Student: The target is a bacterial DUF4926 domain-containing protein: MKFEPYTDVALTCDLPKHRLKRGDIVKLVDRHIAADGTESYSIEVFNAVGDTIAVTIVPASALEALREDEVFCARPLNLA

The starting design is an antibody Fv: VH: QITLKESGPTLVKPTQTLTLTCTFSGFSLSTSEGLTSWIRQPPGKALEWLASIYSRDIKVYNPSLKSRLTVTKDTSKNQVVLTMTNMDPVDTATYYCARGRIGMNDYWGQGTLVTVSS VL: DIQMTQSPSSLSTSVGDRVTITCRASQDIDIFLAWYQQKPGKAPKLLIYDATTLQSGVASRFSGSGSGTDFTFTISSLQPEDVATYFCQQYLDTPWTFGQGTKLEIK

How does it sit on the target?

Tutor: Mostly against strands. Numbering each chain sequentially, VL L92 and T94 pair backbones with target I57 and V55, VL W96 rests on target V55, and VL F32 covers target H32 and I57. VH Y54 and I102 meet target V29. Salt bridges join VL D93 to target K17 and VH R101 to target D30. Every structure and effect here comes from a model's prediction and assessment of the interface, not from measurement.

Student: Does binding get worse or better with VH Y54→P?

Tutor: Worse, most likely. The tyrosine lies against target V29, while proline finds no steady partner. Contacts shift elsewhere too, with VL D93 no longer packing against target K17 and T56. The starting design remains the baseline.

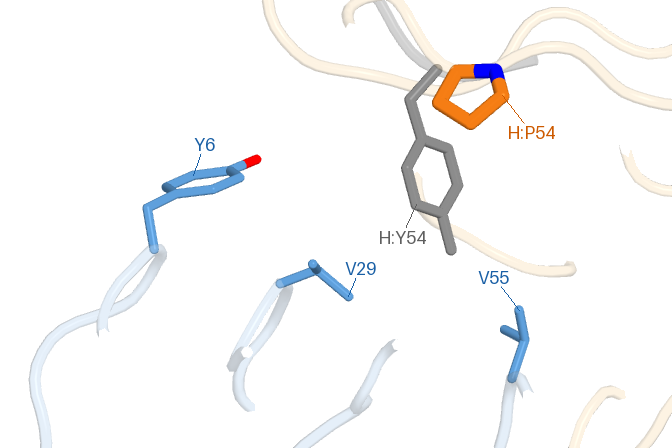
VH Y54→P near target Y6, V29 and V55, with the old side chain gray, the new one orange and target residues blue. Here and below, any dashes link polar atoms that lie close in one sampled model; only those that persist from model to model count as bonds in the text.

Student: Is VH R56→K expected to enhance or reduce affinity?

Tutor: It is expected to enhance it, and this becomes the baseline. Arginine leans on target Y6 and lysine makes no steady contact here, so the contacts don't explain the gain.

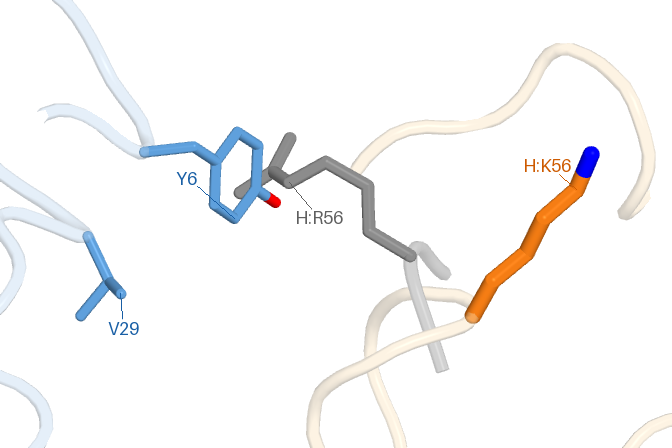
VH R56→K beside target Y6 and V29.

Student: Would ordering VL F32→W give me a better binder than I have now?

Tutor: No, a predicted equivalent, so phenylalanine stays. The larger ring keeps target H32 and I57 and reaches S40, but VH R101 loses its bonds to target D30 and R31. These changes may cancel.

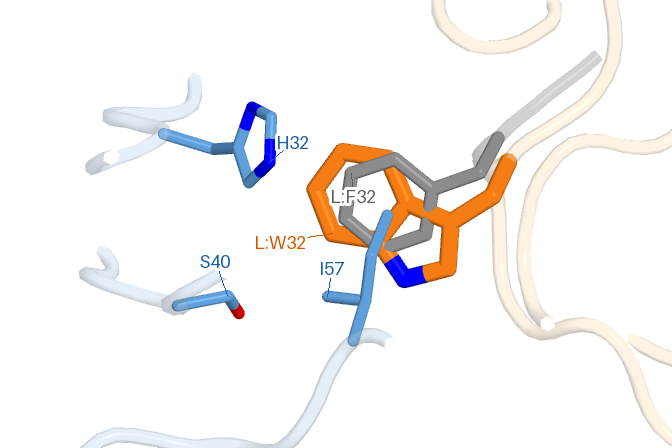
VL F32→W with target H32, S40 and I57.

Student: How would binding shift with VL F32→I?

Tutor: It would likely weaken sharply, and the binder can no longer be placed reliably. Since tryptophan is tolerated, target H32 and I57 seem to favor a broad aromatic face over a branched aliphatic group.

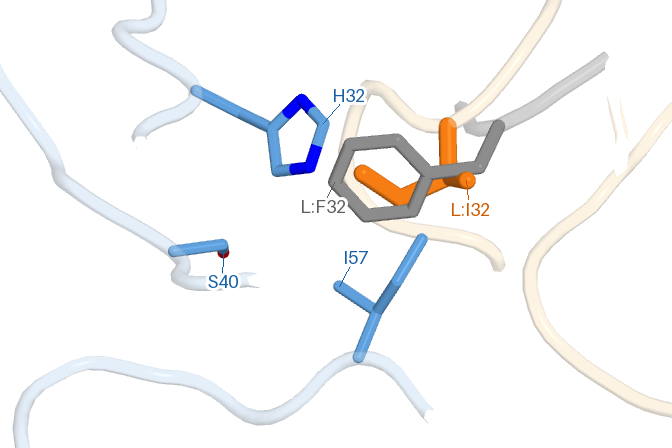
VL F32→I with target H32, S40 and I57.

Student: Is binding worse or better after VL Y91→P?

Tutor: Better, most likely, and the swap joins the baseline. Both residues only graze target I57, so the effect looks indirect, perhaps through proline restricting the loop. Among other shifts, VH I102 leaves target V29 for H32 and gains a backbone hydrogen bond to target D30, while VH I58 trades target E44 for K27.

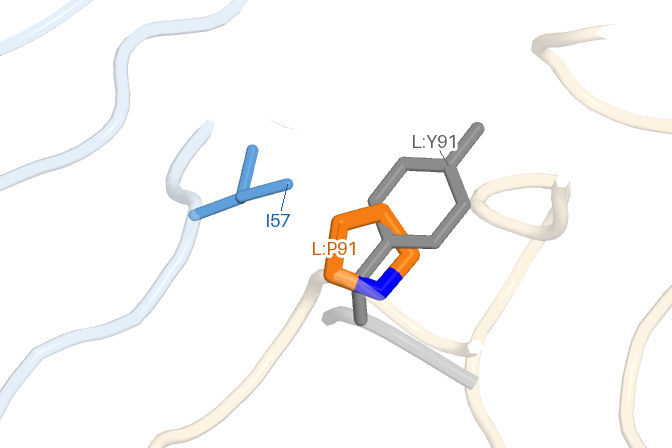
VL Y91→P beside target I57.

Student: Should VL T94→L raise or lower affinity?

Tutor: It is expected to lower it. Leucine still touches target V55, but threonine's backbone-to-backbone hydrogen bond with that residue disappears. Extra hydrophobic bulk apparently cannot replace the pairing.

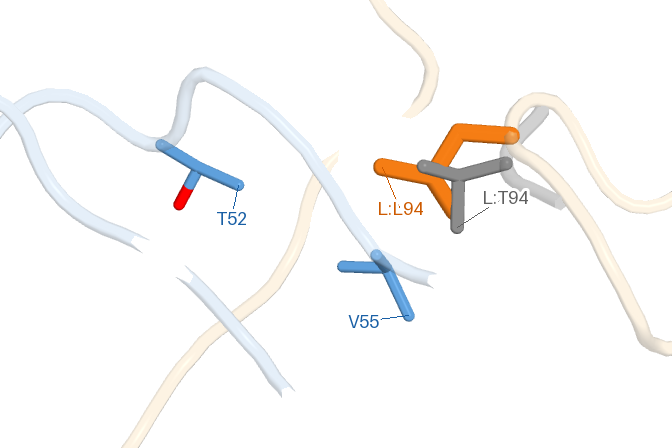
VL T94→L near target T52 and V55.

Student: Would VH S55→N give me a better binder?

Tutor: No, probably an equivalent one. Asparagine rests on target Y6, which serine only brushes, and VH E33 joins it. However, VH K56, which touches that ring in the current baseline, lets go.

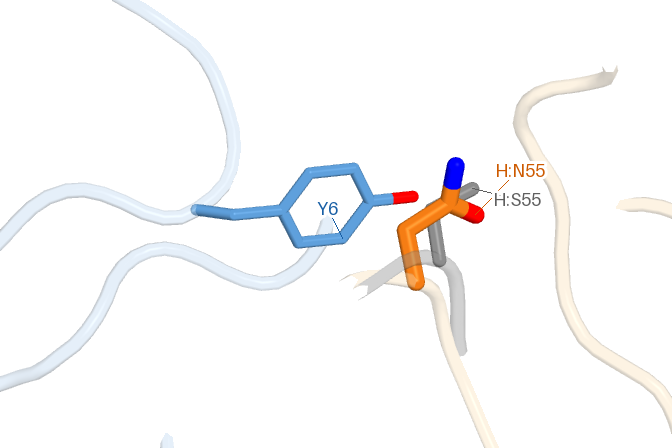
VH S55→N beside target Y6.

Student: How would binding respond to VH S55→V?

Tutor: It would probably not shift. Valine also gains contact with target Y6 as VH K56 loses it, which suggests an even exchange. Serine stays.

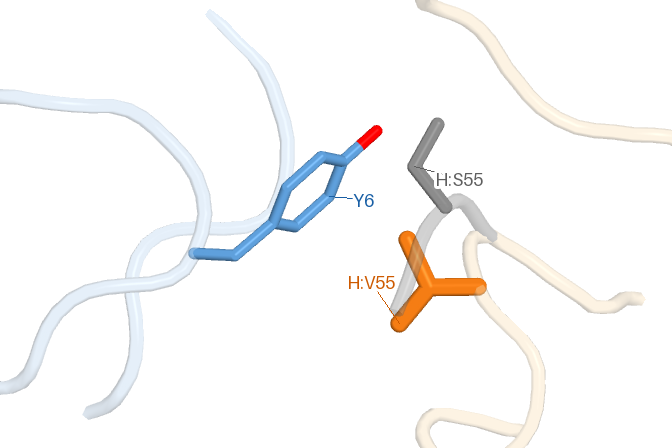
VH S55→V beside target Y6.

Student: Does VL D93→G make binding worse or better?

Tutor: Far worse, most likely, with no dependable bound arrangement. Aspartate forms a salt bridge with target K17 and a hydrogen bond with target T56. Glycine has no side chain for either and may also loosen the loop.

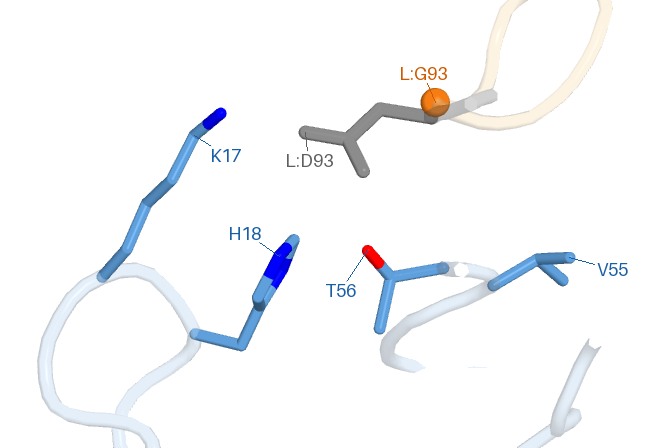
VL D93→G laid onto the baseline's pose, near target K17, H18 and T56.

Student: Is VL D93→E expected to be enhancing or reducing?

Tutor: Expected to be neither, so aspartate stays. Glutamate preserves the bridge to target K17 and hydrogen-bonds to target H18 instead of T56. Together with the previous step, this suggests that charge matters more than exact length.

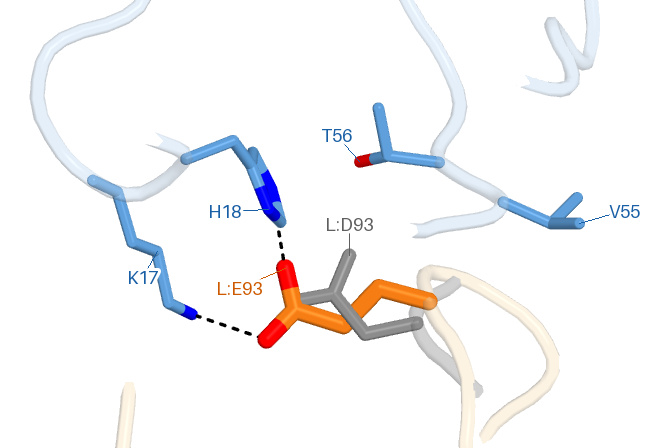
VL D93→E among target K17, H18 and T56.

Student: Would I get a better binder by ordering VH I102→V?

Tutor: No, a worse one is predicted. Valine keeps the backbone bond to target D30 and touches target V29 and S42, but both it and VL F32 lose target H32. Uncovering that histidine may be the cost.

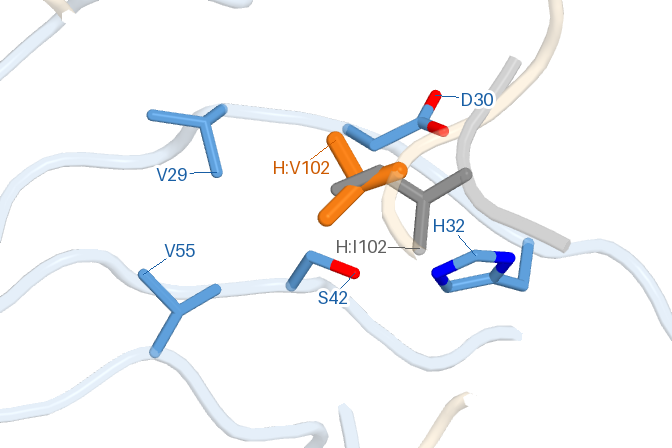
VH I102→V among target V29, D30, H32 and S42.

Student: What happens to binding if the binder takes on VH S55→T?

Tutor: Probably nothing. Threonine sits more fully against target Y6 than serine does, and VH E33 reaches the ring too. As with asparagine and valine, added contact there brings no evident benefit.

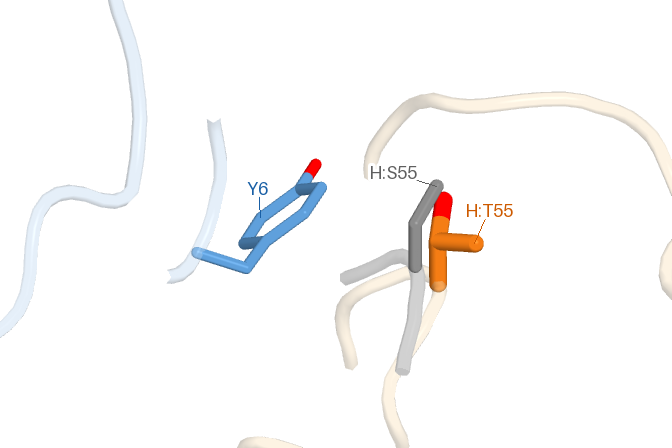
VH S55→T beside target Y6.

Student: Does binding get worse or better with VH I102→R?

Tutor: Most likely neither. Like isoleucine, arginine bonds through its backbone to target D30 and lies against target D30 and H32. VL F32 again loses the histidine, but arginine's long stem may keep it covered where valine cannot.

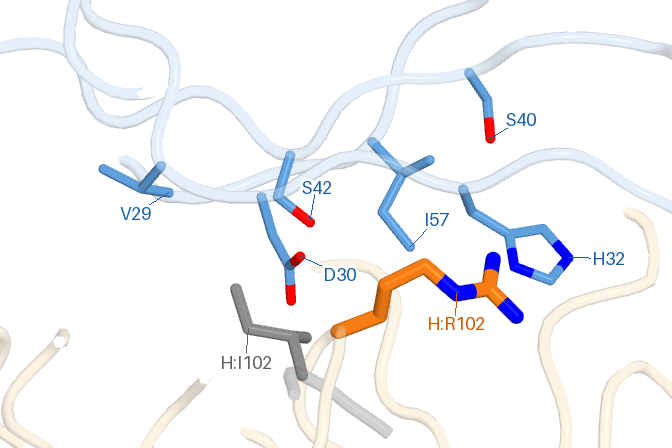
VH I102→R among target D30, H32 and S42.

Student: Is VH V60→K likely to enhance or reduce affinity?

Tutor: A large reduction is expected, and no convincing complex emerges. Valine lightly touches target E44 and V55. Although a lysine might pair with that glutamate, there may be too little room for a long, charged side chain.

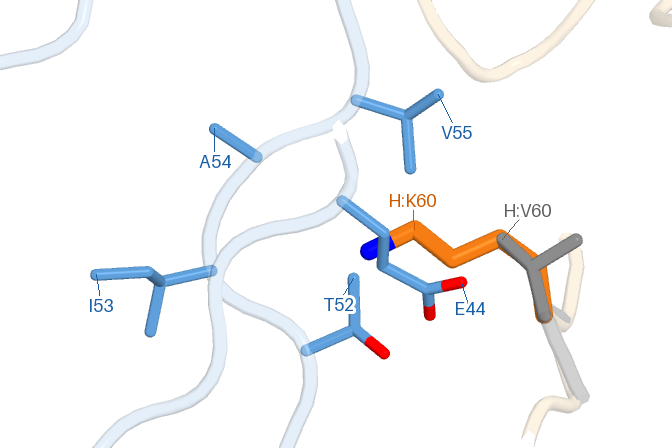
VH V60→K laid onto the baseline's pose, near target E44, T52 and V55.

Student: Would ordering VH R101→Y improve on the baseline?

Tutor: No, it is predicted to be equivalent. The salt bridge to target D30 and the hydrogen bond to target R31's backbone go, and tyrosine only skims the surface. New contacts may compensate, including VL D50 with target H32 and VH S55 with target Y6.

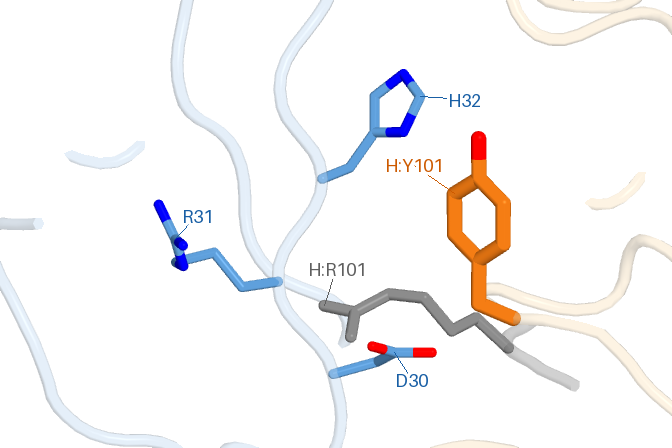
VH R101→Y near target D30, R31 and H32.

Student: How would binding shift with VH Y54→P on the present baseline?

Tutor: It would likely weaken greatly, leaving the binder's placement uncertain. The tyrosine now spans target Y6 and V29. Proline removes that ring and may distort the loop.

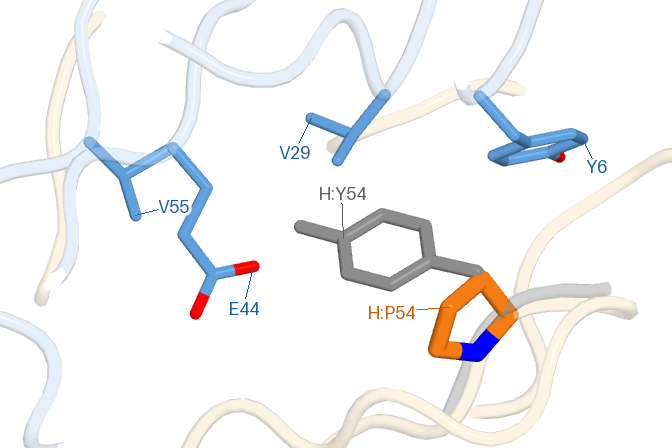
VH Y54→P laid onto the baseline's pose, near target Y6, V29 and V55.

Student: Is binding worse or better with VH I102→N?

Tutor: Better, most likely, and the swap is kept. Asparagine retains isoleucine's contacts with target D30 and H32, adding hydrogen bonds to target S42 and the backbone of target R31. Its amide seems to suit this polar patch, even though VH E33 now approaches the like-charged target D30.

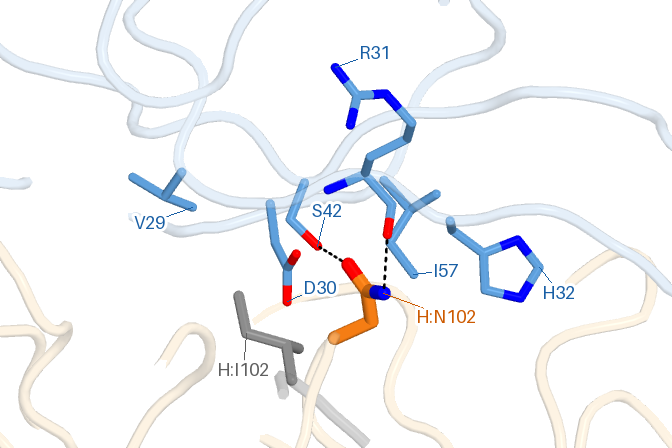
VH I102→N among target D30, R31, H32 and S42.

Student: Which design comes out best overall?

Tutor: The one carrying VH R56→K/VH I102→N/VL Y91→P, with a confidently modelled interface and far better predicted binding than the start: VH: QITLKESGPTLVKPTQTLTLTCTFSGFSLSTSEGLTSWIRQPPGKALEWLASIYSKDIKVYNPSLKSRLTVTKDTSKNQVVLTMTNMDPVDTATYYCARGRNGMNDYWGQGTLVTVSS VL: DIQMTQSPSSLSTSVGDRVTITCRASQDIDIFLAWYQQKPGKAPKLLIYDATTLQSGVASRFSGSGSGTDFTFTISSLQPEDVATYFCQQPLDTPWTFGQGTKLEIK

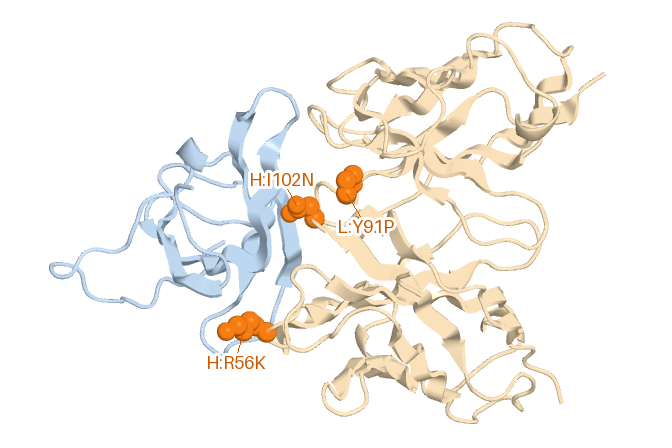
The whole final complex, with the target pale blue, the binder pale orange and the changed side chains as orange spheres.

Student: What does this target want from a binder?

Tutor: The predictions favor backbone pairing from VL L92 and T94 to target I57 and V55, an acid at VL 93 facing target K17, and aromatic rings at VL 32, over target H32 and I57, and VH 54, over target Y6 and V29. At VH 102 they favor asparagine, which covers target H32 while hydrogen-bonding nearby. They also prefer proline at VL 91 and lysine at VH 56, for less clear reasons.

VH 55 tolerates several small side chains, and VH 101 accepts tyrosine, without predicted gain. The predictions argue against proline at VH 54, lysine at VH 60, valine at VH 102, isoleucine at VL 32, glycine at VL 93 and leucine at VL 94.